Q: The target is an energy transducer TonB family protein from Pseudomonas, possibly one domain of it: MNRIFLGLMLGMSFLTGCTSFLTDSEKESQKNNFIDEFSRYFRSKLVYPPTLAALNIEGQATVLFTFDKQGVLTRCEVLGTGSPSDGFANLKRLFGQSVIDVCKIGGFPVAPLLMTGDEGFQAKKTFYFRMREPESGTSESSAPSDLVK

The starting design is a 70-residue minibinder: QDFDPDRPYVKMRGVYAYEDDDGNLVARSEDGREVRVEKLADNVWNVYVDGRLRYKVYRTASGKLKELDV

A model of the two together, with the target as the first chain:
Amino acid sequence: MNRIFLGLMLGMSFLTGCTSFLTDSEKESQKNNFIDEFSRYFRSKLVYPPTLAALNIEGQATVLFTFDKQGVLTRCEVLGTGSPSDGFANLKRLFGQSVIDVCKIGGFPVAPLLMTGDEGFQAKKTFYFRMREPESGTSESSAPSDLVK
Amino acid sequence: QDFDPDRPYVKMRGVYAYEDDDGNLVARSEDGREVRVEKLADNVWNVYVDGRLRYKVYRTASGKLKELDV
Repeated sequence: MNRIFLGLMLGMSFLTGCTSFLTDSEKESQKNNFIDEFSRYFRSKLVYPPTLAALNIEGQATVLFTFDKQGVLTRCEVLGTGSPSDGFANLKRLFGQSVIDVCKIGGFPVAPLLMTGDEGFQAKKTFYFRMREPESGTSESSAPSDLVK
Repeated sequence: QDFDPDRPYVKMRGVYAYEDDDGNLVARSEDGREVRVEKLADNVWNVYVDGRLRYKVYRTASGKLKELDV
């Protein structure tokens, strides 16, 4: 009888004796999962400026995100834009505007509280605007054999 | 909806795609994974594979499809 209750107490003590619900590795995984999810959501809404795409102009925008103590995104600030190509400096500012437009959409994932502390946090991220040719294409050939339904 | 293998198409990271006559992107994965397409604008789509954004597709002025990597 006492040994059964002792087993349950050991189980409870094990959880309490860890002093932390999450290991350092698990905390890092939660942070990385949020960063990945936030970035994927952001990219899903990001619009390659059509004028820049038509000119094959590539570049990037660096954004400072501010999250409050509840993990909610409250501010986006474009820290800068850049491009490997010369020229079109005024038009290239559209990379920054594209980022600002996403921030206005809302609906972002909420950061886990282990990241926010008492005052929230800031994060910096660079979004790249690149174009690639397809790996392959066909205008006249038959269906790929492994995809025909 | 149904992939027509006789339509001109491109391959982008294991996904075959073309634009149909209605302005929709039709896509199928090489390996049979679930593909979902979300139209963002007349000439831009998101392509999701197994619920995760894989890339965006852009139609140029000449009608060719390109990958946008953002």

How does it sit on the target?

A: All structures and binding effects here are predictions from modelled interfaces, not measurements. The binder's seventh strand and tail pair backbone to backbone with target R130 and R132. Its sixth strand lies against the end of a target helix, around R43 and S44, and its first strand runs along the target loop at P134 and E135.

Q: What happens with R52K and E67M together?

A: Binder R52, on strand 6, forms a salt bridge with target D36 and rests against the like-charged target R40. E67, on strand 7, meets target R132 through backbone pairing, packing and a salt bridge. By the model, this mutant is much less likely to bind. It has no reliable pose. Methionine cannot form a salt bridge, but the effects of the two mutations cannot be separated.

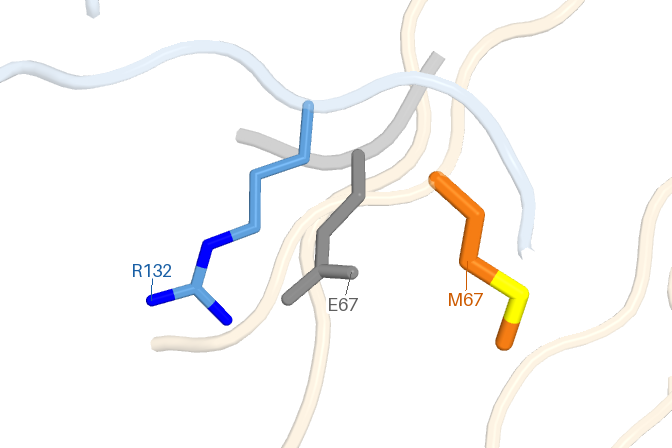
E67M near target R132, laid onto the earlier pose, with the old side chain gray, the new one orange and the target blue. Here and below, any dashes link polar atoms that lie close in one sampled model; a bond that most other predictions lack is treated as absent in the text.

Q: What about L68V with D69P?

A: L68, on strand 7, touches target Y48 and M131. D69, just beyond it, pairs with the backbone of target R130 and forms salt bridges with target R130 and R132. Predicted binding becomes less likely, and the binder's placement is uncertain. Proline lacks both the charge and a backbone NH, while valine has less reach than leucine, so either could contribute.

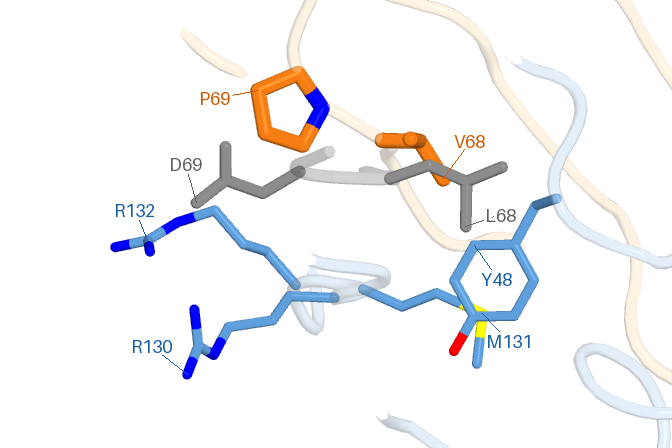
L68V and D69P with target Y48, R130, M131 and R132.

Q: And L53P alone?

A: L53 lies on strand 6, against target R43 and S44. The model rates the mutant less likely to bind and finds no dependable pose. Proline probably distorts the strand that faces the target helix.

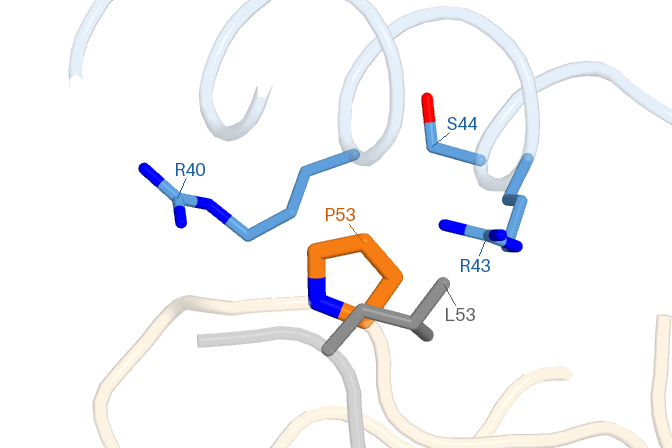
L53P beside target R40, R43 and S44.

Q: How do K39P and L68I fare?

A: K39, on strand 4, has no lasting target contact, while L68 sits against target Y48 and M131. This mutant is much more likely to bind, by the model, and becomes the best design so far. I68 keeps only the Y48 contact, and P39 stays off the target. However, binder L40 now packs against target K45 and V47, and binder A41 also reaches V47. Binder R52 and D69 lose some contacts, including the salt bridge to target R130. Proline may reshape strand 4 to present its neighbours, and isoleucine generally suits strands, but neither can take sole credit.

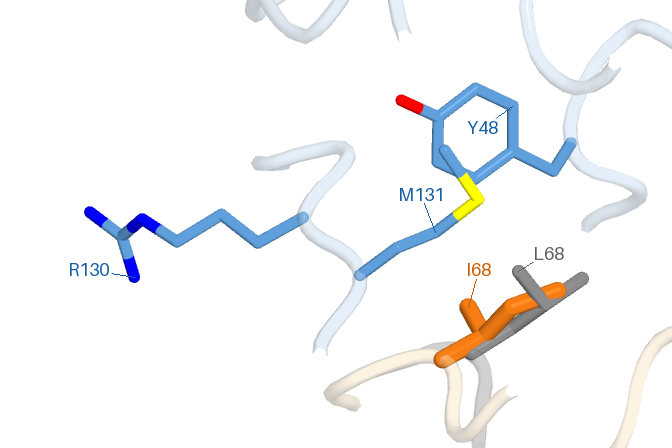
L68I with target Y48, R130 and M131.

Q: What does L53P do in this new background?

A: L53 still leans on target R43 and S44. Here the mutation makes binding much less likely in the prediction, again without a settled pose. Both results suggest that this stretch of strand 6 needs a regular backbone.

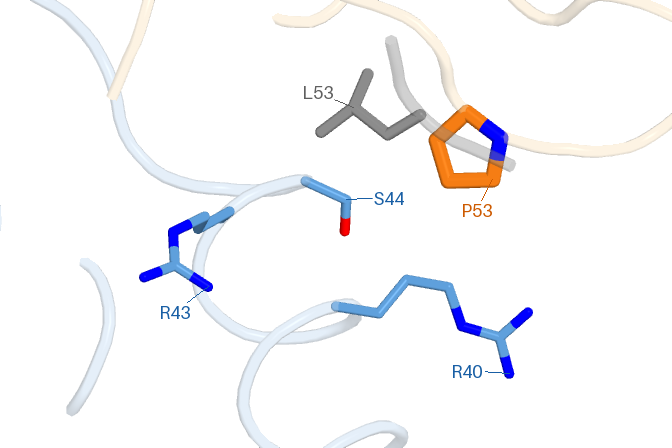
L53P and the nearby target R40, R43 and S44.

Q: What comes of Y9F with E19V?

A: Y9, in a loop, touches target G137, T138, S139 and P144. E19, on strand 2, makes no consistent contact. The model finds the pair more likely to bind, so both mutations are carried forward. F9 rests on target P144 and L147, while V19 remains off the interface. Losing the hydroxyl may suit the ring to those nonpolar partners, though valine could also help by favoring its strand.

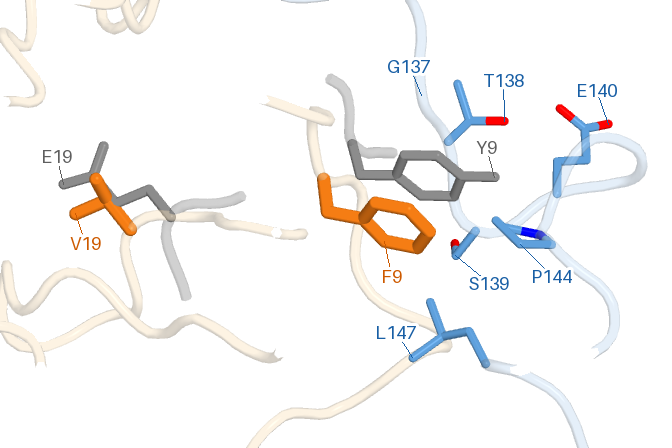
Y9F and E19V, with target G137 through E140, P144 and L147.

Q: And P5H with L40T?

A: The binder's loop residue P5 only grazes target L147, whereas L40 sits against target K45 and V47. Binding is much less likely for this mutant, according to the model. Neither new residue holds a target contact, and binder R28 leaves target L147. Threonine may be too short and polar to replace leucine, although H5 could share the blame.

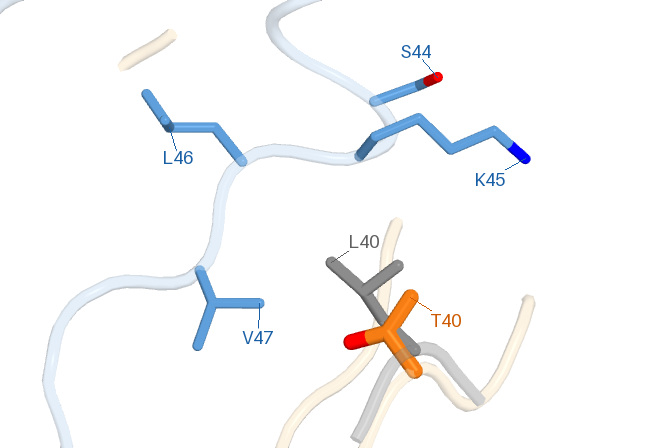
L40T beside target S44, K45, L46 and V47.

Q: How about E30Q and K56E?

A: E30, in a loop, lies near the like-charged target D146. K56, on strand 6, hydrogen bonds to the backbone of target R43, S44 and L46. The mutant comes out of the model much less likely to bind. Q30 just brushes D146, E56 bonds to the backbone of target Y48 instead, and binder L40 loses target K45. Lysine probably caps exposed carbonyls at the helix end, which a negative glutamate cannot do. Any relief of repulsion by Q30 does not appear to compensate.

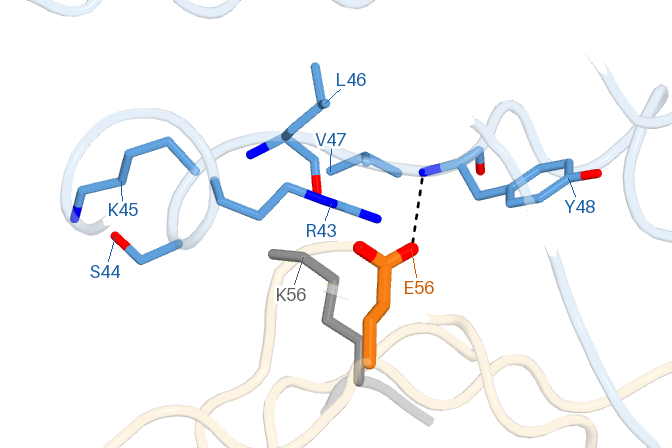
K56E with target residues R43 through Y48.

Q: What do L40E and E67L do?

A: L40 covers target K45 and V47, and E67 has its backbone pairing and salt bridge with target R132. Together the mutations leave the design much less likely to bind, by the model, with no trustworthy pose. A charge beside target V47 could be costly, as could a nonpolar side chain beside R132.

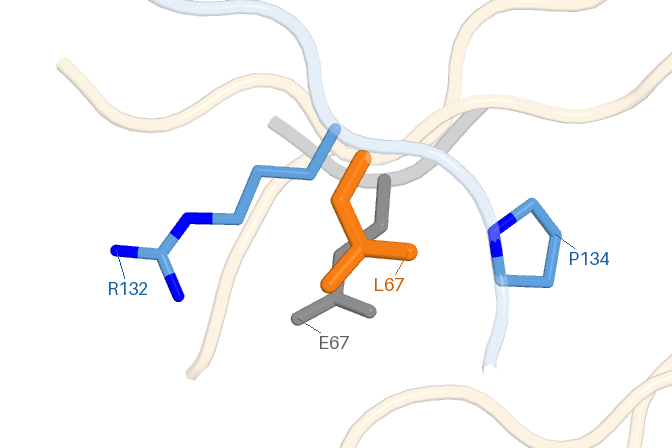
E67L near target R132 and P134.

Q: What about R28I with K56V?

A: R28, on strand 3, touches target L147, and K56 bonds to the backbone at the target's helix end. The prediction is that this mutant is much less likely to bind, and its position is unresolved. Valine's side chain cannot donate hydrogen bonds, which fits the proposed role of K56, though R28I may contribute too.

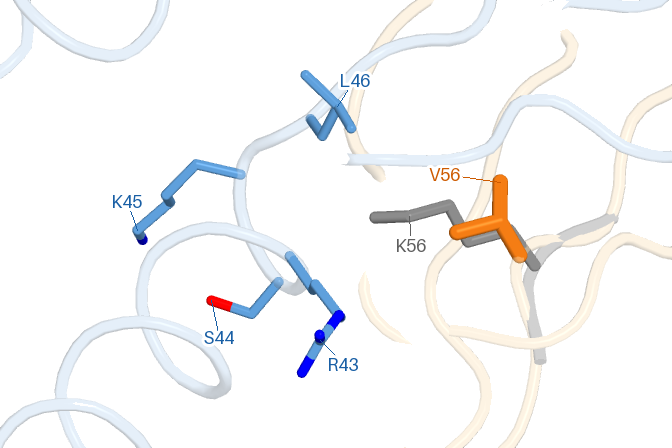
K56V laid onto the earlier pose, with target R43 through L46.

Q: And K66E by itself?

A: K66, on strand 7, hydrogen bonds to target N56 and forms a salt bridge with target E133. Reversing its charge makes the design much less likely to bind in the model. No clear pose emerges, plausibly because attraction to E133 turns into repulsion.

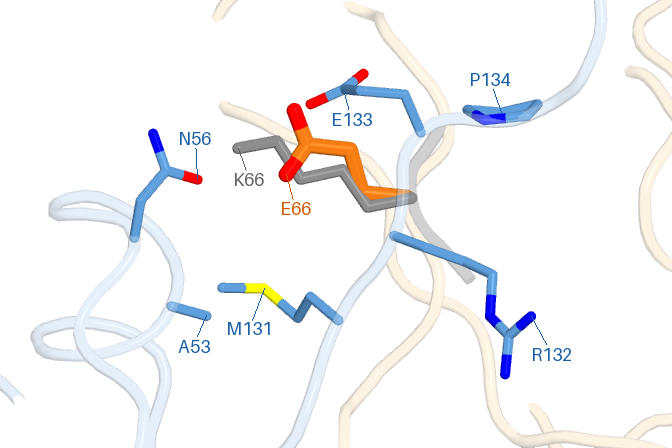
K66E laid onto the earlier pose, with target residues including N56 and E133.

Q: What does R28H change?

A: R28 rests on target L147. By the model, the mutant is about as likely to bind as the best design so far, which keeps R28. H28 touches L147 and adds packing and a hydrogen bond with target D146. Added contacts need not improve the prediction.

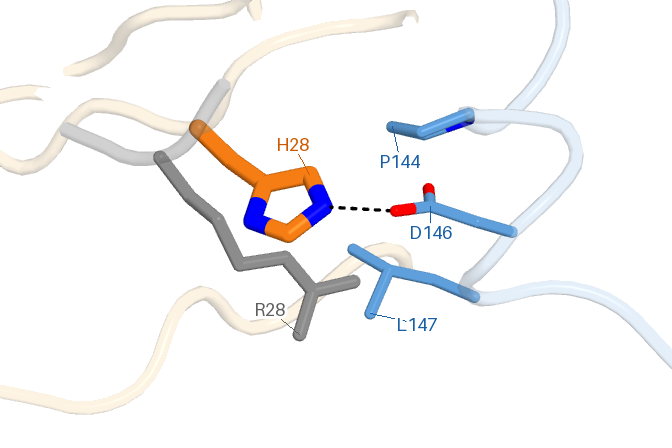
R28H with target P144, D146 and L147.

Q: How does E67Q fare?

A: E67 pairs with the backbone of target R132, lies against it and forms a salt bridge. With glutamine, the design is more likely to bind, by the model, and becomes the best design so far. Q67 keeps the pairing and packing without the salt bridge. Binder D69 now packs against R132, binder R13 no longer sits near that like charge, and binder R28 loses target L147. The gain may come from the rearrangement around R132. Charge loss alone therefore seems not to explain the mutants containing E67M or E67L. Polarity or their partner mutations may matter more.

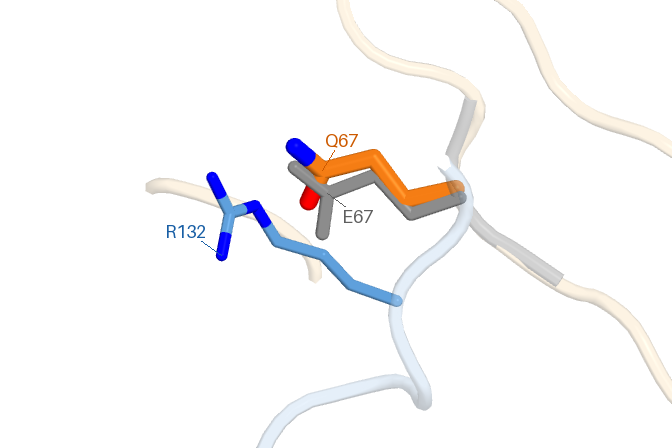
E67Q beside target R132.

Q: And D2P?

A: D2 is in the binder's opening loop, with no regular target contact. The modelled likelihood of binding is essentially unchanged, and D2 stays. P2 also makes no lasting contact, probably explaining the tolerance.

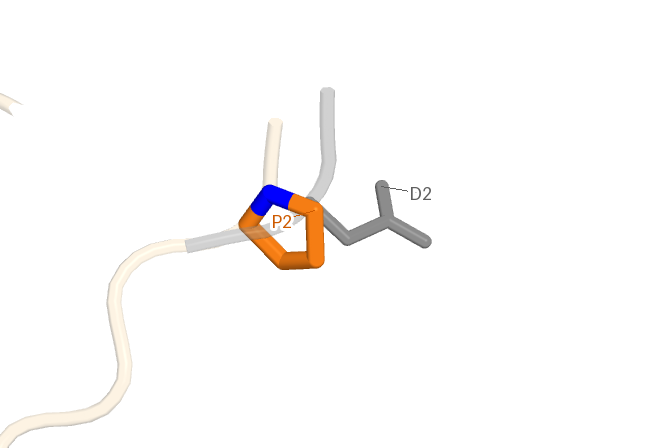
D2P, with no target residue close enough to draw.

Q: What happens with M12H and K66D?

A: M12, on strand 1, lies against target P134, while K66 engages target N56 and E133. The model judges this mutant much less likely to bind and cannot place it reliably. As with K66E, an acid probably repels E133, although the loss of methionine's nonpolar contact may add to the cost.

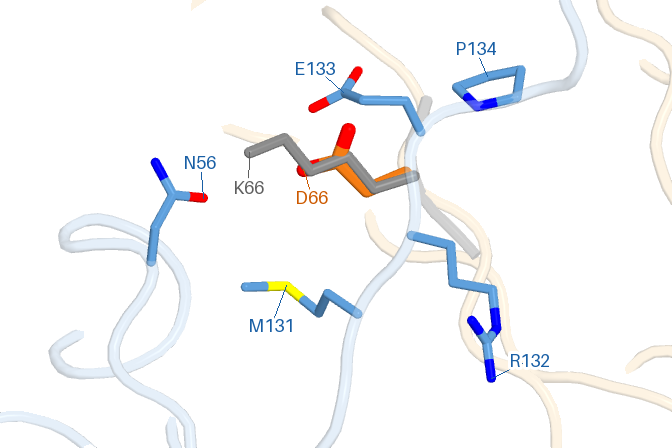
K66D laid onto the earlier pose, with target N56 and M131 through P134.

Q: What about R52D with I68M?

A: R52 sits near the positive target R40, and I68 touches target Y48. This pair is predicted to be less likely to bind. D52 finds no steady partner, while M68 reaches target L46, Y48 and F129. Elsewhere, binder A41 loses target V47, binder D69 stops packing against target R132, and binder R13 returns near that arginine. The longer methionine may shift the binder's seating, but its effect is not isolated from R52D.

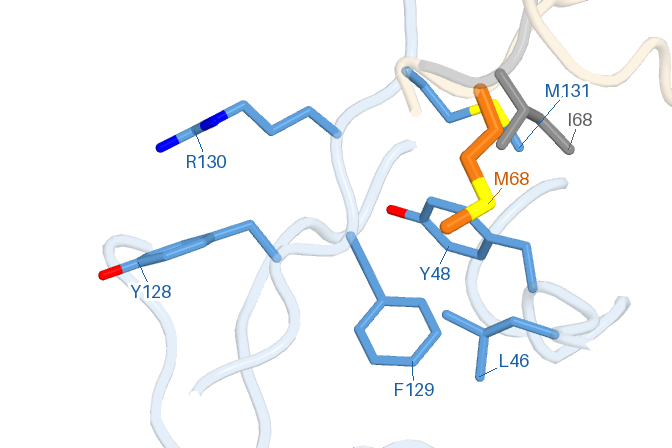
I68M with target L46, Y48 and Y128 through M131.

Q: And D6E with L40K?

A: D6, in a loop, lightly brushes target E140, and L40 lies against target K45 and V47. In the model, binding becomes much less likely. E6 has no stable contact, K40 brings a positive charge near target K45, and binder A41 loses V47. Threonine, glutamate and lysine at binder position 40 all point to a need for nonpolar packing, though each comes with a second mutation.

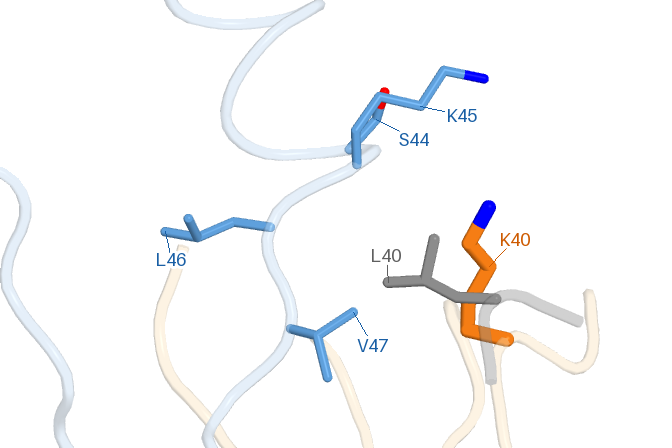
L40K beside target S44 through V47.

Q: Which design is best overall?

A: It carries Y9F, E19V, K39P, E67Q and L68I: QDFDPDRPFVKMRGVYAYVDDDGNLVARSEDGREVRVEPLADNVWNVYVDGRLRYKVYRTASGKLKQIDV

By the model, it is much more likely to bind than the starting design, and its interface is confidently predicted.

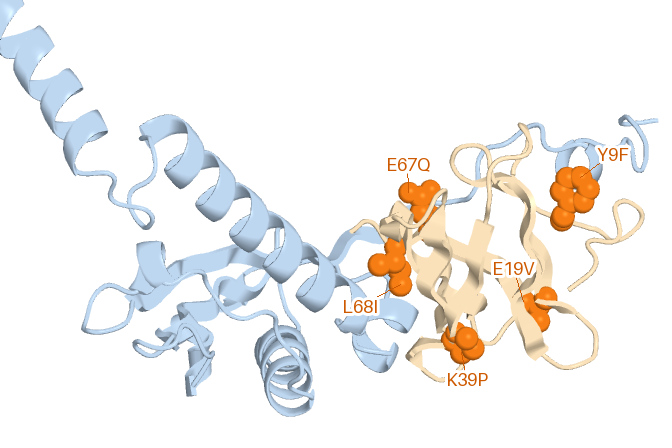
The whole final complex, with the target pale blue, the binder pale orange and the side chains that differ from the start as orange spheres.

Q: What does this target want from a binder?

A: The predictions favor a binder that pairs with the backbone of target R130 and R132, with neutral, polar Q67, nonpolar I68 against target Y48, and acidic D69 beside R132. They favor lysine at binder position 66 for target N56 and E133, lysine at 56 for the backbone at the helix end, and nonpolar L40 and A41 over target V47. Binder V10 and M12 cover target P134. Binder F9 is less clear-cut, since its final contact is a backbone hydrogen bond to target T138.

The predictions disfavor an acid at binder position 66 and proline at 53, both seen in single mutants. On the less direct evidence of paired mutations, they also disfavor replacing K56, polar or charged side chains at 40, nonpolar ones at 67, and proline at 69.